Side-chain swaps in a minibinder against a DUF2059 protein

The target is a DUF2059 domain-containing protein from Actinomycetes.

Target sequence: MTQTLNAILLDPTRRPAVVTDLQTLVDQEVSDSGGVSGAVIKTGYATVKKVKPGIVTSAVDKMLPDFATALEPFYADYRASAGTDFGAYLSARPAEAANALLGVSDSRANGSSSEAIKKVYAKLRPQGQKNVEEALPRLGRLIDQHAKG

Starting binder sequence: SNFGQFILAALLMELKYEVSKEDTETKKAKFEIADGLARIYEIMVDKGVESALPKIQKSLKKLIKIYDKINQ

A model of the two together, with the target as the first chain:
Amino acid sequence: MTQTLNAILLDPTRRPAVVTDLQTLVDQEVSDSGGVSGAVIKTGYATVKKVKPGIVTSAVDKMLPDFATALEPFYADYRASAGTDFGAYLSARPAEAANALLGVSDSRANGSSSEAIKKVYAKLRPQGQKNVEEALPRLGRLIDQHAKG
Amino acid sequence: SNFGQFILAALLMELKYEVSKEDTETKKAKFEIADGLARIYEIMVDKGVESALPKIQKSLKKLIKIYDKINQ
């Protein structure tokens, strides 16, 4: 009767397109990095992708079940609200939604073997929350589009 | 915005994990590239890119040369 977010996003016929759309979002956010910092970020991103081709796709795909689980309570409440814009729904409680999503990457950071990257992650985590909050409209729109198709 | 920085930090964690699972003769060079990128990031967040740009650029060029060598 009521579809869960897990059922929508992890459906085998939809999942490849969901992963592609999320990869596109990642590409766009990196591309939008500006200035000298942005140039360094873009070069690093390109280097990562050269060293391990397909890494962005595989990372997104591996994390998708956890992302869907993290957002499930929000999606259930949204469906009960008769709303038509999940992005607006998430953006009404941006810190809660962002921290739920960041819980997934927090777990990855806690398990990392790289002390330098753990240090960088911890330093970037507060700004990362603000960045996820700003991306909530795009994430909600992406989810709504897949839920309707 | 700093979202690209955050995304790349997360991808570097994944890169090191994926390289750790390889059993190829290029594994050591790939680790060196991943560690070098992590160090560049540490410098960026500690000192800011403007004050450390020559060092960052030199380090990036070194990593690209390592990559080019393993693909010859």
């Amino acid at each position: 009767m009521t579809q869960t977010l897990n059922a929508i996003l992890l459906d085998p016929t939809r999942r490849p397109a969901v992963v592609t759309d999320l990869q596109t979002l990642v590409d766009q956010e990196v591309s939008d990095s500006g200035g000298v910092s942005g140039a360094v970020i873009k070069t690093g991103y390109a280097t990562v992708k050269k060293v391990k081709p397909g890494i962005v796709t595989s990372a997104v795909d591996k994390m998708l079940p956890d992302f869907a689980t993290a957002l499930e309570p929000f999606y259930a409440d949204y469906r009960a609200s008769a709303g038509t814009d999940f992005g607006a729904y998430l953006s009404a409680r941006p810190a809660e939604a962002a921290n739920a999503l960041l819980g997934v990457s927090d777990s990855r950071a806690n398990g990392s073997s790289s002390e330098a990257i753990k240090k960088v992650y911890a330093k970037l985590r507060p700004q990362g929350q603000k960045n996820v909050e700003e991306a909530l409209p795009r994430l909600g729109r992406l989810i709504d589009q897949h839920a309707k198709g | 915005s700093n979202f690209g920085q955050f995304i790349l930090a997360a991808l570097l964690m994944e890169l090191k994990y994926e390289v750790s699972k390889e059993d190829t003769e290029t594994k050591k060079a790939k680790f060196e590239i991943a560690d070098g990128l992590a160090r560049i990031y540490e410098i960026m967040v500690d000192k800011g890119v403007e004050s450390a740009l020559p060092k960052i650029q030199k380090s990036l060029k070194k990593l690209i040369k390592i990559y080019d060598k393993i693909n010859q």

All structures and effects on binding described here come from computer prediction, not from laboratory tests.

The first design swaps V49L in the binder's third helix, and here is the verdict: it is predicted to bind worse. Valine rests against target V36 and S37, whereas leucine keeps only V36. The longer side chain probably fits this spot less neatly, although both are hydrophobic. The starting binder remains the parent sequence, the one on which the next swap is made.

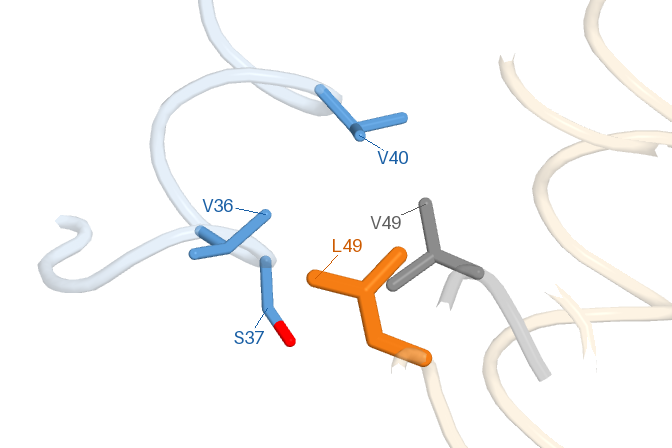
V49L beside target V36, S37 and V40, with the old side chain gray, the new one orange and target residues blue. Dashes in these pictures mark polar contacts in a single prediction; the text follows the consensus of the predictions, so the two can differ.

Taken alone, D46Q in the second helix is predicted to bind about as tightly as the parent sequence. Aspartate forms salt bridges with target K119 and K123, while neutral glutamine finds no lasting partner. Those bridges appear to add little, as is common for charge pairs that compete with water. D46 stays.

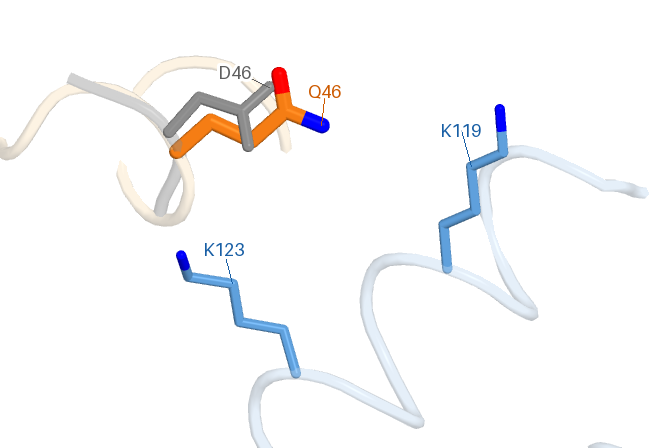
D46Q with target K119 and K123.

The Y67A swap in the third helix seems to help predicted binding. Tyrosine lies against target K50 and V51, and alanine retains only K50. In the first helix, however, binder I7 gains target V30 and binder L11 gains target V48 and I55, although binder E18 stops leaning on target K52. Removing the bulky ring may let the first helix settle more closely. Y67A joins the parent sequence.

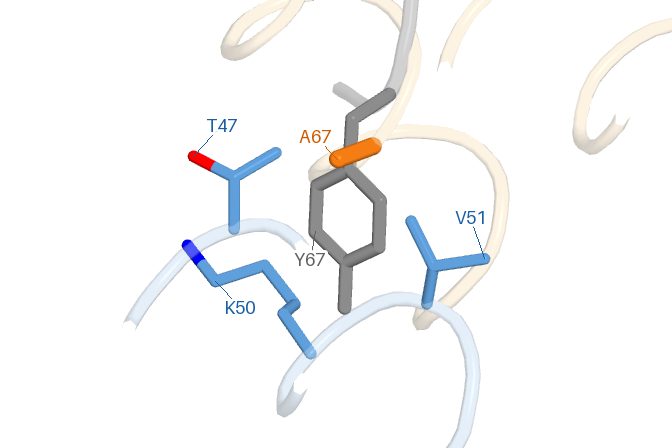
Y67A near target T47, K50 and V51.

L12M, in the first helix, is modelled as a probably weaker binder. Methionine touches target I117 just as leucine does, but neighboring binder L11 loses target V48 and I55, while binder E14 picks up I55. A longer, unbranched side chain may disturb how this stretch of helix sits. The parent sequence keeps L12.

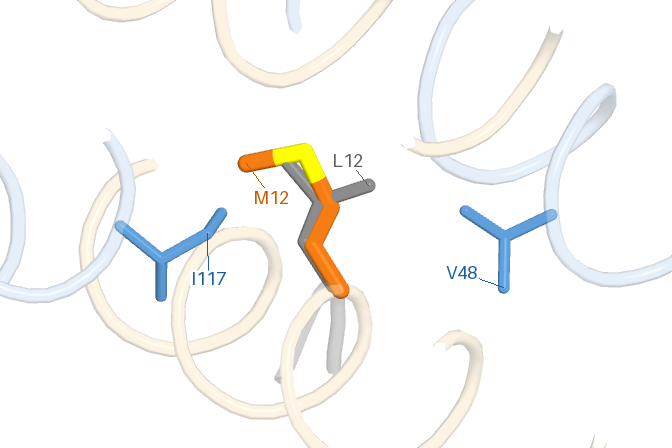
L12M with target V48 and I117.

Under L12Y, predicted affinity drops sharply. Tyrosine gives up target I117 and meets V48 instead. Binder L8 gains target Y45, but binder F3 loses its backbone hydrogen bond to target N131, and binder L37 and M44 lose target T47 and I41, respectively. Such scattered changes suggest that the ring is too large for this position and shifts the binder. The swap is dropped.

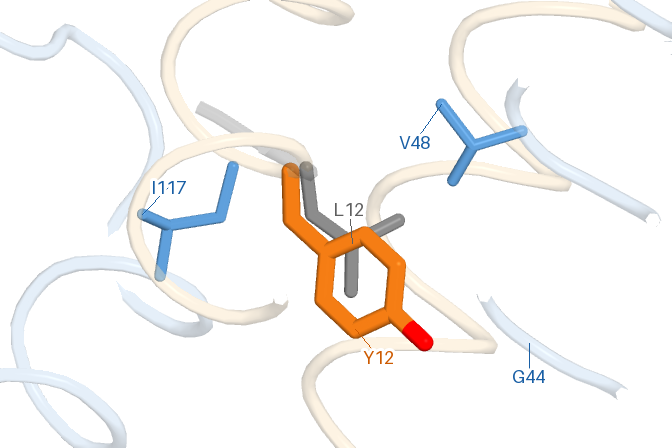
L12Y among target G44, V48 and I117.

With E22W, in the loop after the first helix, the complex is predicted to form much less readily. Glutamate's salt bridge to target K52 gives way to tryptophan resting on target V51. Binder F3 loses its backbone hydrogen bond to target N131, and binder L11 and K16 lose target I55 and S114, respectively. The missing charge, the added bulk or both could be responsible. E22 is retained.

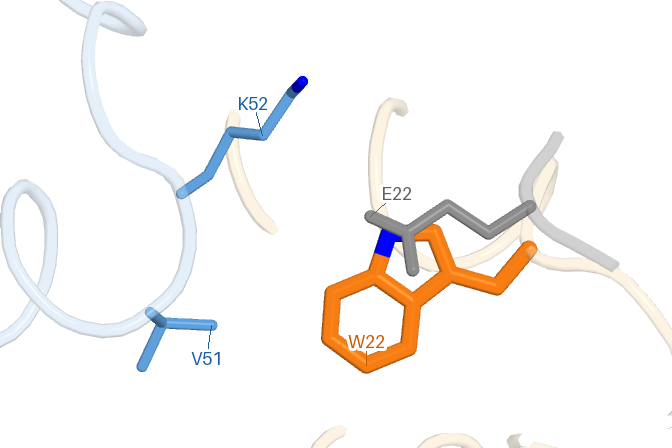
E22W beside target V51 and K52.

For N71E, near the end of the third helix, the upshot is about the same predicted binding. Asparagine hydrogen-bonds to the backbone of target K50. Glutamate still lies against that lysine but loses the bond and forms no salt bridge in its place. The bond therefore looks dispensable, and the parent sequence is unchanged.

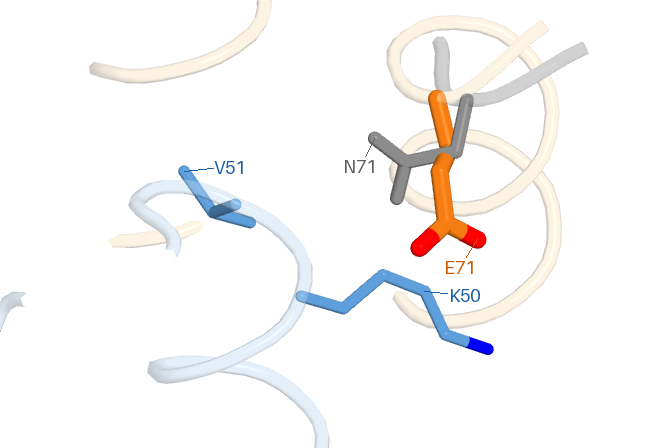
N71E with target K50 and V51.

On its own, K16R in the first helix may well bind more tightly than the parent sequence, according to the prediction. Arginine preserves lysine's contacts with target S114 and I117 and adds a hydrogen bond to S113. Its broad guanidinium group, rich in hydrogen-bond donors, plausibly suits this serine-bearing loop. Contacts also come and go elsewhere, with binder M13 gaining target R108 and binder L15 losing target I55, so the bond may not be the whole explanation. K16R is carried forward with Y67A.

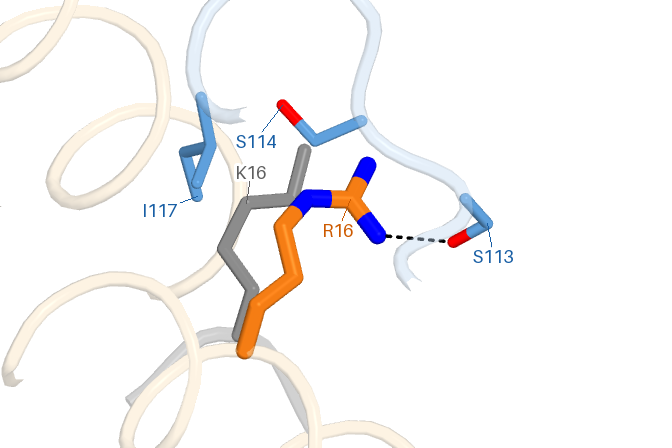
K16R near target S113, S114 and I117.

The Y41L swap in the second helix appears to improve computed binding. Tyrosine presses on target V40 and I41, whereas leucine only grazes target I41 and V120. Meanwhile binder Q5 gains a hydrogen bond to target S37, binder N2 and I7 reach target Q127 and V30, respectively, and a few other contacts lapse. Leucine's own contacts do not explain the gain, but a smaller side chain may leave room for the rest to seat better. The parent sequence now carries K16R/Y41L/Y67A.

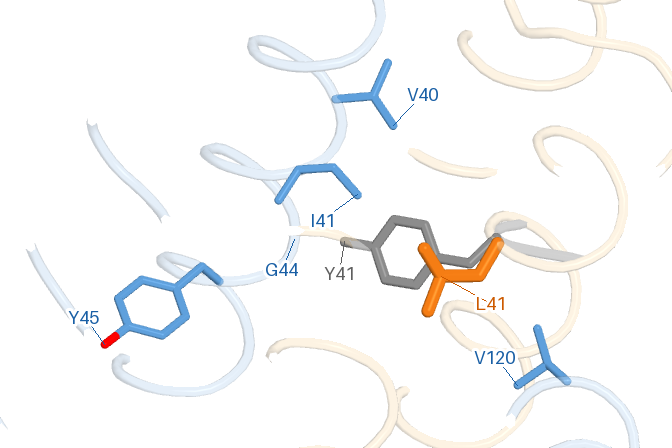
Y41L among target V40, I41, G44, Y45 and V120.

L11M, in the first helix, is probably neutral for predicted binding. Leucine contacts target Y45, V48, I55 and V56, and methionine keeps the last two while trading the others for A59. Binder L15 also gains target V51 and I55. This hydrophobic patch seems to accept either arrangement, and L11 stays.

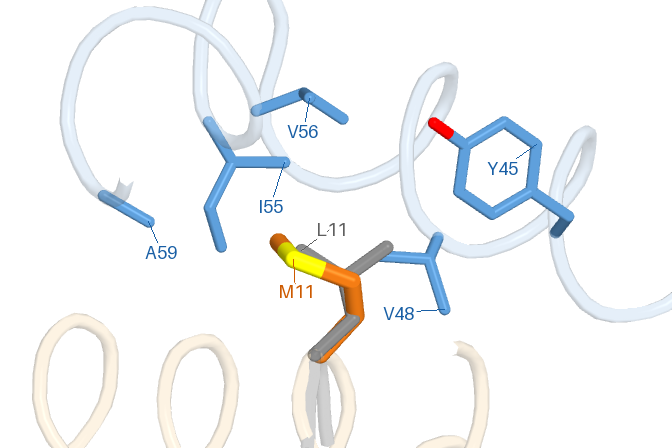
L11M with target Y45, V48, I55, V56 and A59.

Under L12I, predicted affinity holds steady. Isoleucine maintains the contact with target I117, while gains and losses elsewhere apparently balance. Set beside methionine and tyrosine, this design suggests that binder position 12 suits a compact, branched aliphatic side chain. The parent sequence keeps leucine.

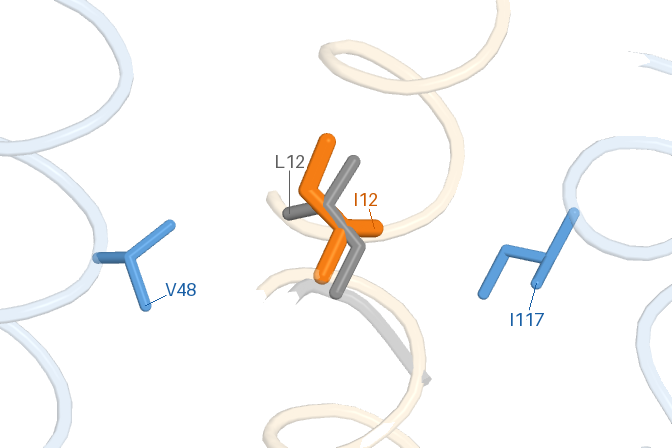
L12I beside target V48 and I117.

With E42Y in the second helix, the complex is expected to form about as readily. Both side chains lie against target K119, V120 and K123, but tyrosine cannot make glutamate's salt bridges to the two lysines. Contact between the ring and the lysines' hydrocarbon stems may compensate, as may new hydrogen bonds from binder N2 and Q5 to target Q127. The swap is not kept.

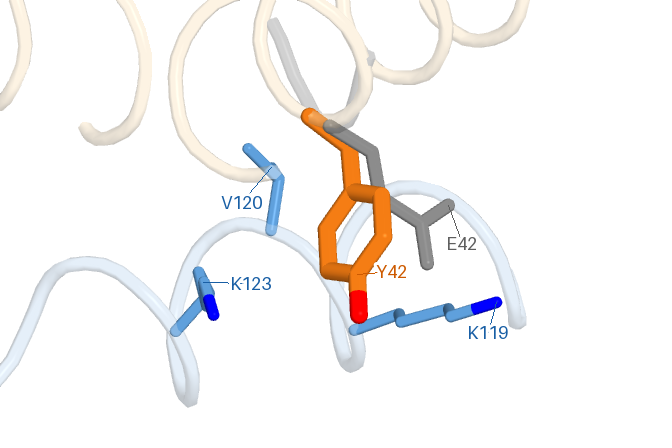
E42Y near target K119, V120 and K123.

For D46P, the verdict is weaker predicted binding. The aspartate's salt bridge to target K123 disappears, and proline scarcely reaches that lysine. Binder Q5 also loses its hydrogen bond to target S37. Since glutamine earlier removed the charge without evident cost, the likelier cause is proline itself, which lacks a backbone amide hydrogen and may distort the second helix. D46 remains.

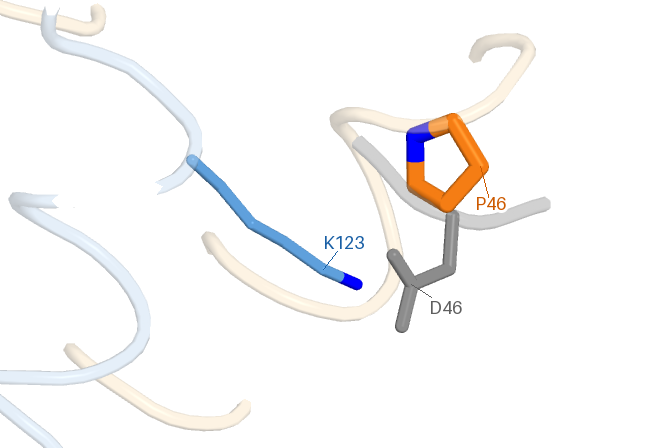
D46P with target K123.

Taken alone, R39Y in the second helix is expected to bind about as tightly as the parent sequence. Arginine only brushes target A116, and tyrosine makes no consistent contact with the target. Neither seems to contribute much from this peripheral position, and R39 stays.

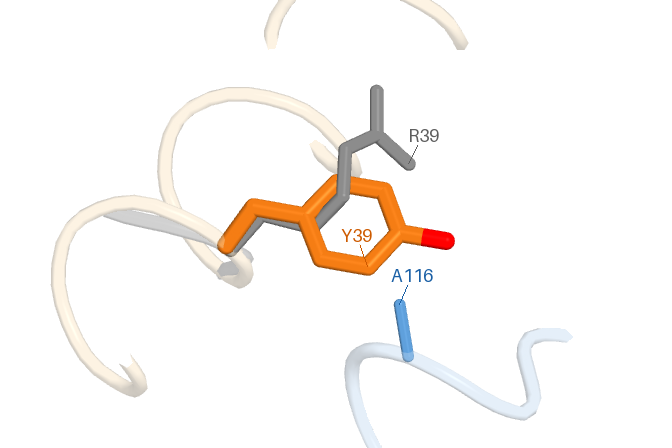
R39Y with target A116.

The S1T swap, at the binder's N-terminus, seems to do nothing to predicted binding. Serine skims target D32 and S33, and threonine does the same while also brushing target E134. An extra methyl group probably matters little where contact is so light. The parent sequence keeps S1.

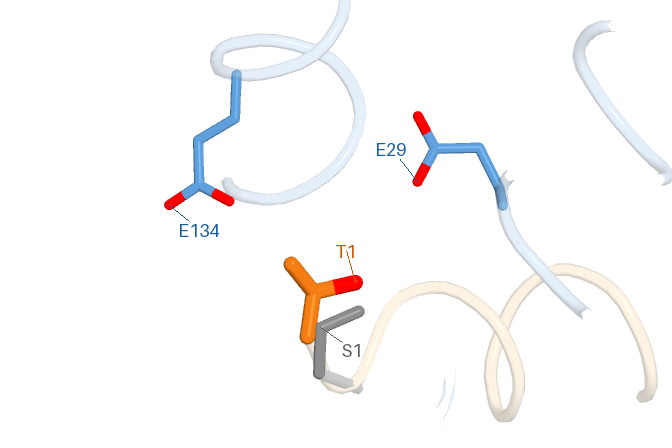
S1T with target E29 and E134.

F3Y, in the first helix, is modelled as a probably neutral change. Both rings sit against target E29, N131 and V132, and tyrosine's hydroxyl adds no hydrogen bond to the target. The shared aromatic ring presumably does the work, and F3 stays.

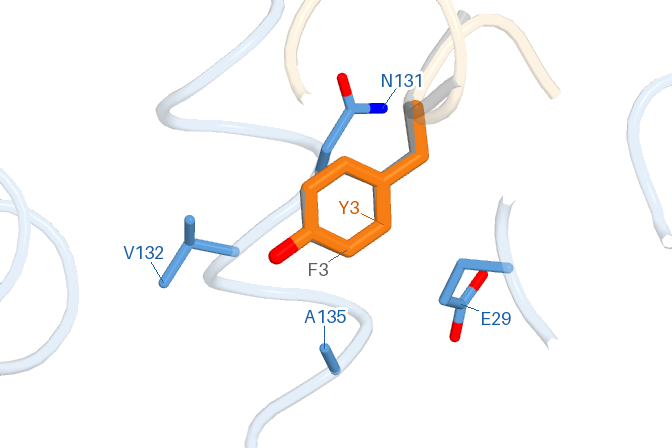
F3Y among target E29, N131, V132 and A135.

The best design overall is K16R/Y41L/Y67A. It is predicted to bind far better than the starting binder, and its interface is modelled with confidence.

Final binder sequence: SNFGQFILAALLMELRYEVSKEDTETKKAKFEIADGLARILEIMVDKGVESALPKIQKSLKKLIKIADKINQ

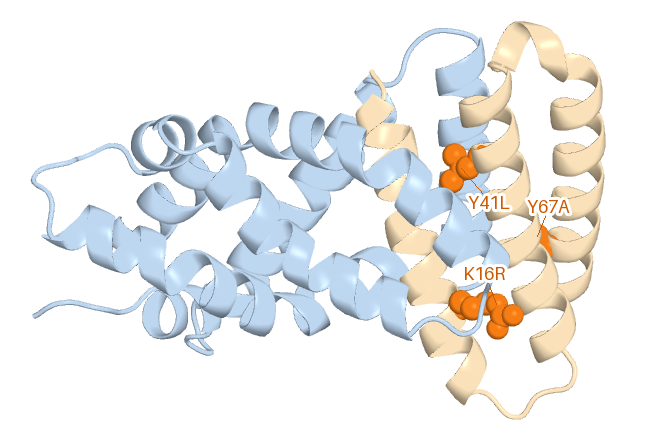
The whole final complex, with the target pale blue, the binder pale orange and the K16R/Y41L/Y67A side chains as orange spheres.

Against this target, the predictions favor a binder whose first helix presents a closely fitted hydrophobic face. Binder F3 and F6 supply aromatic rings, the latter against target L102, Y121 and L124, while binder I7, L8, L11, M13 and L15 extend the nonpolar surface. Of these, only positions 3 and 11 are varied here, and they tolerate tyrosine and methionine, respectively. Binder position 12 favors leucine or isoleucine against target I117, and position 16 favors arginine over lysine beside target S114.

On the binder's other helices, the predictions favor smaller side chains at three sites: leucine over tyrosine at 41, valine over leucine at 49 and alanine over tyrosine at 67. Binder E22, paired with target K52, is worth keeping, whereas the salt bridges from positions 42 and 46 each look dispensable, and positions 1, 39 and 71 tolerate the swaps tried. The predictions argue against methionine at 12 and proline at 46, and most strongly against tyrosine at 12 and tryptophan at 22.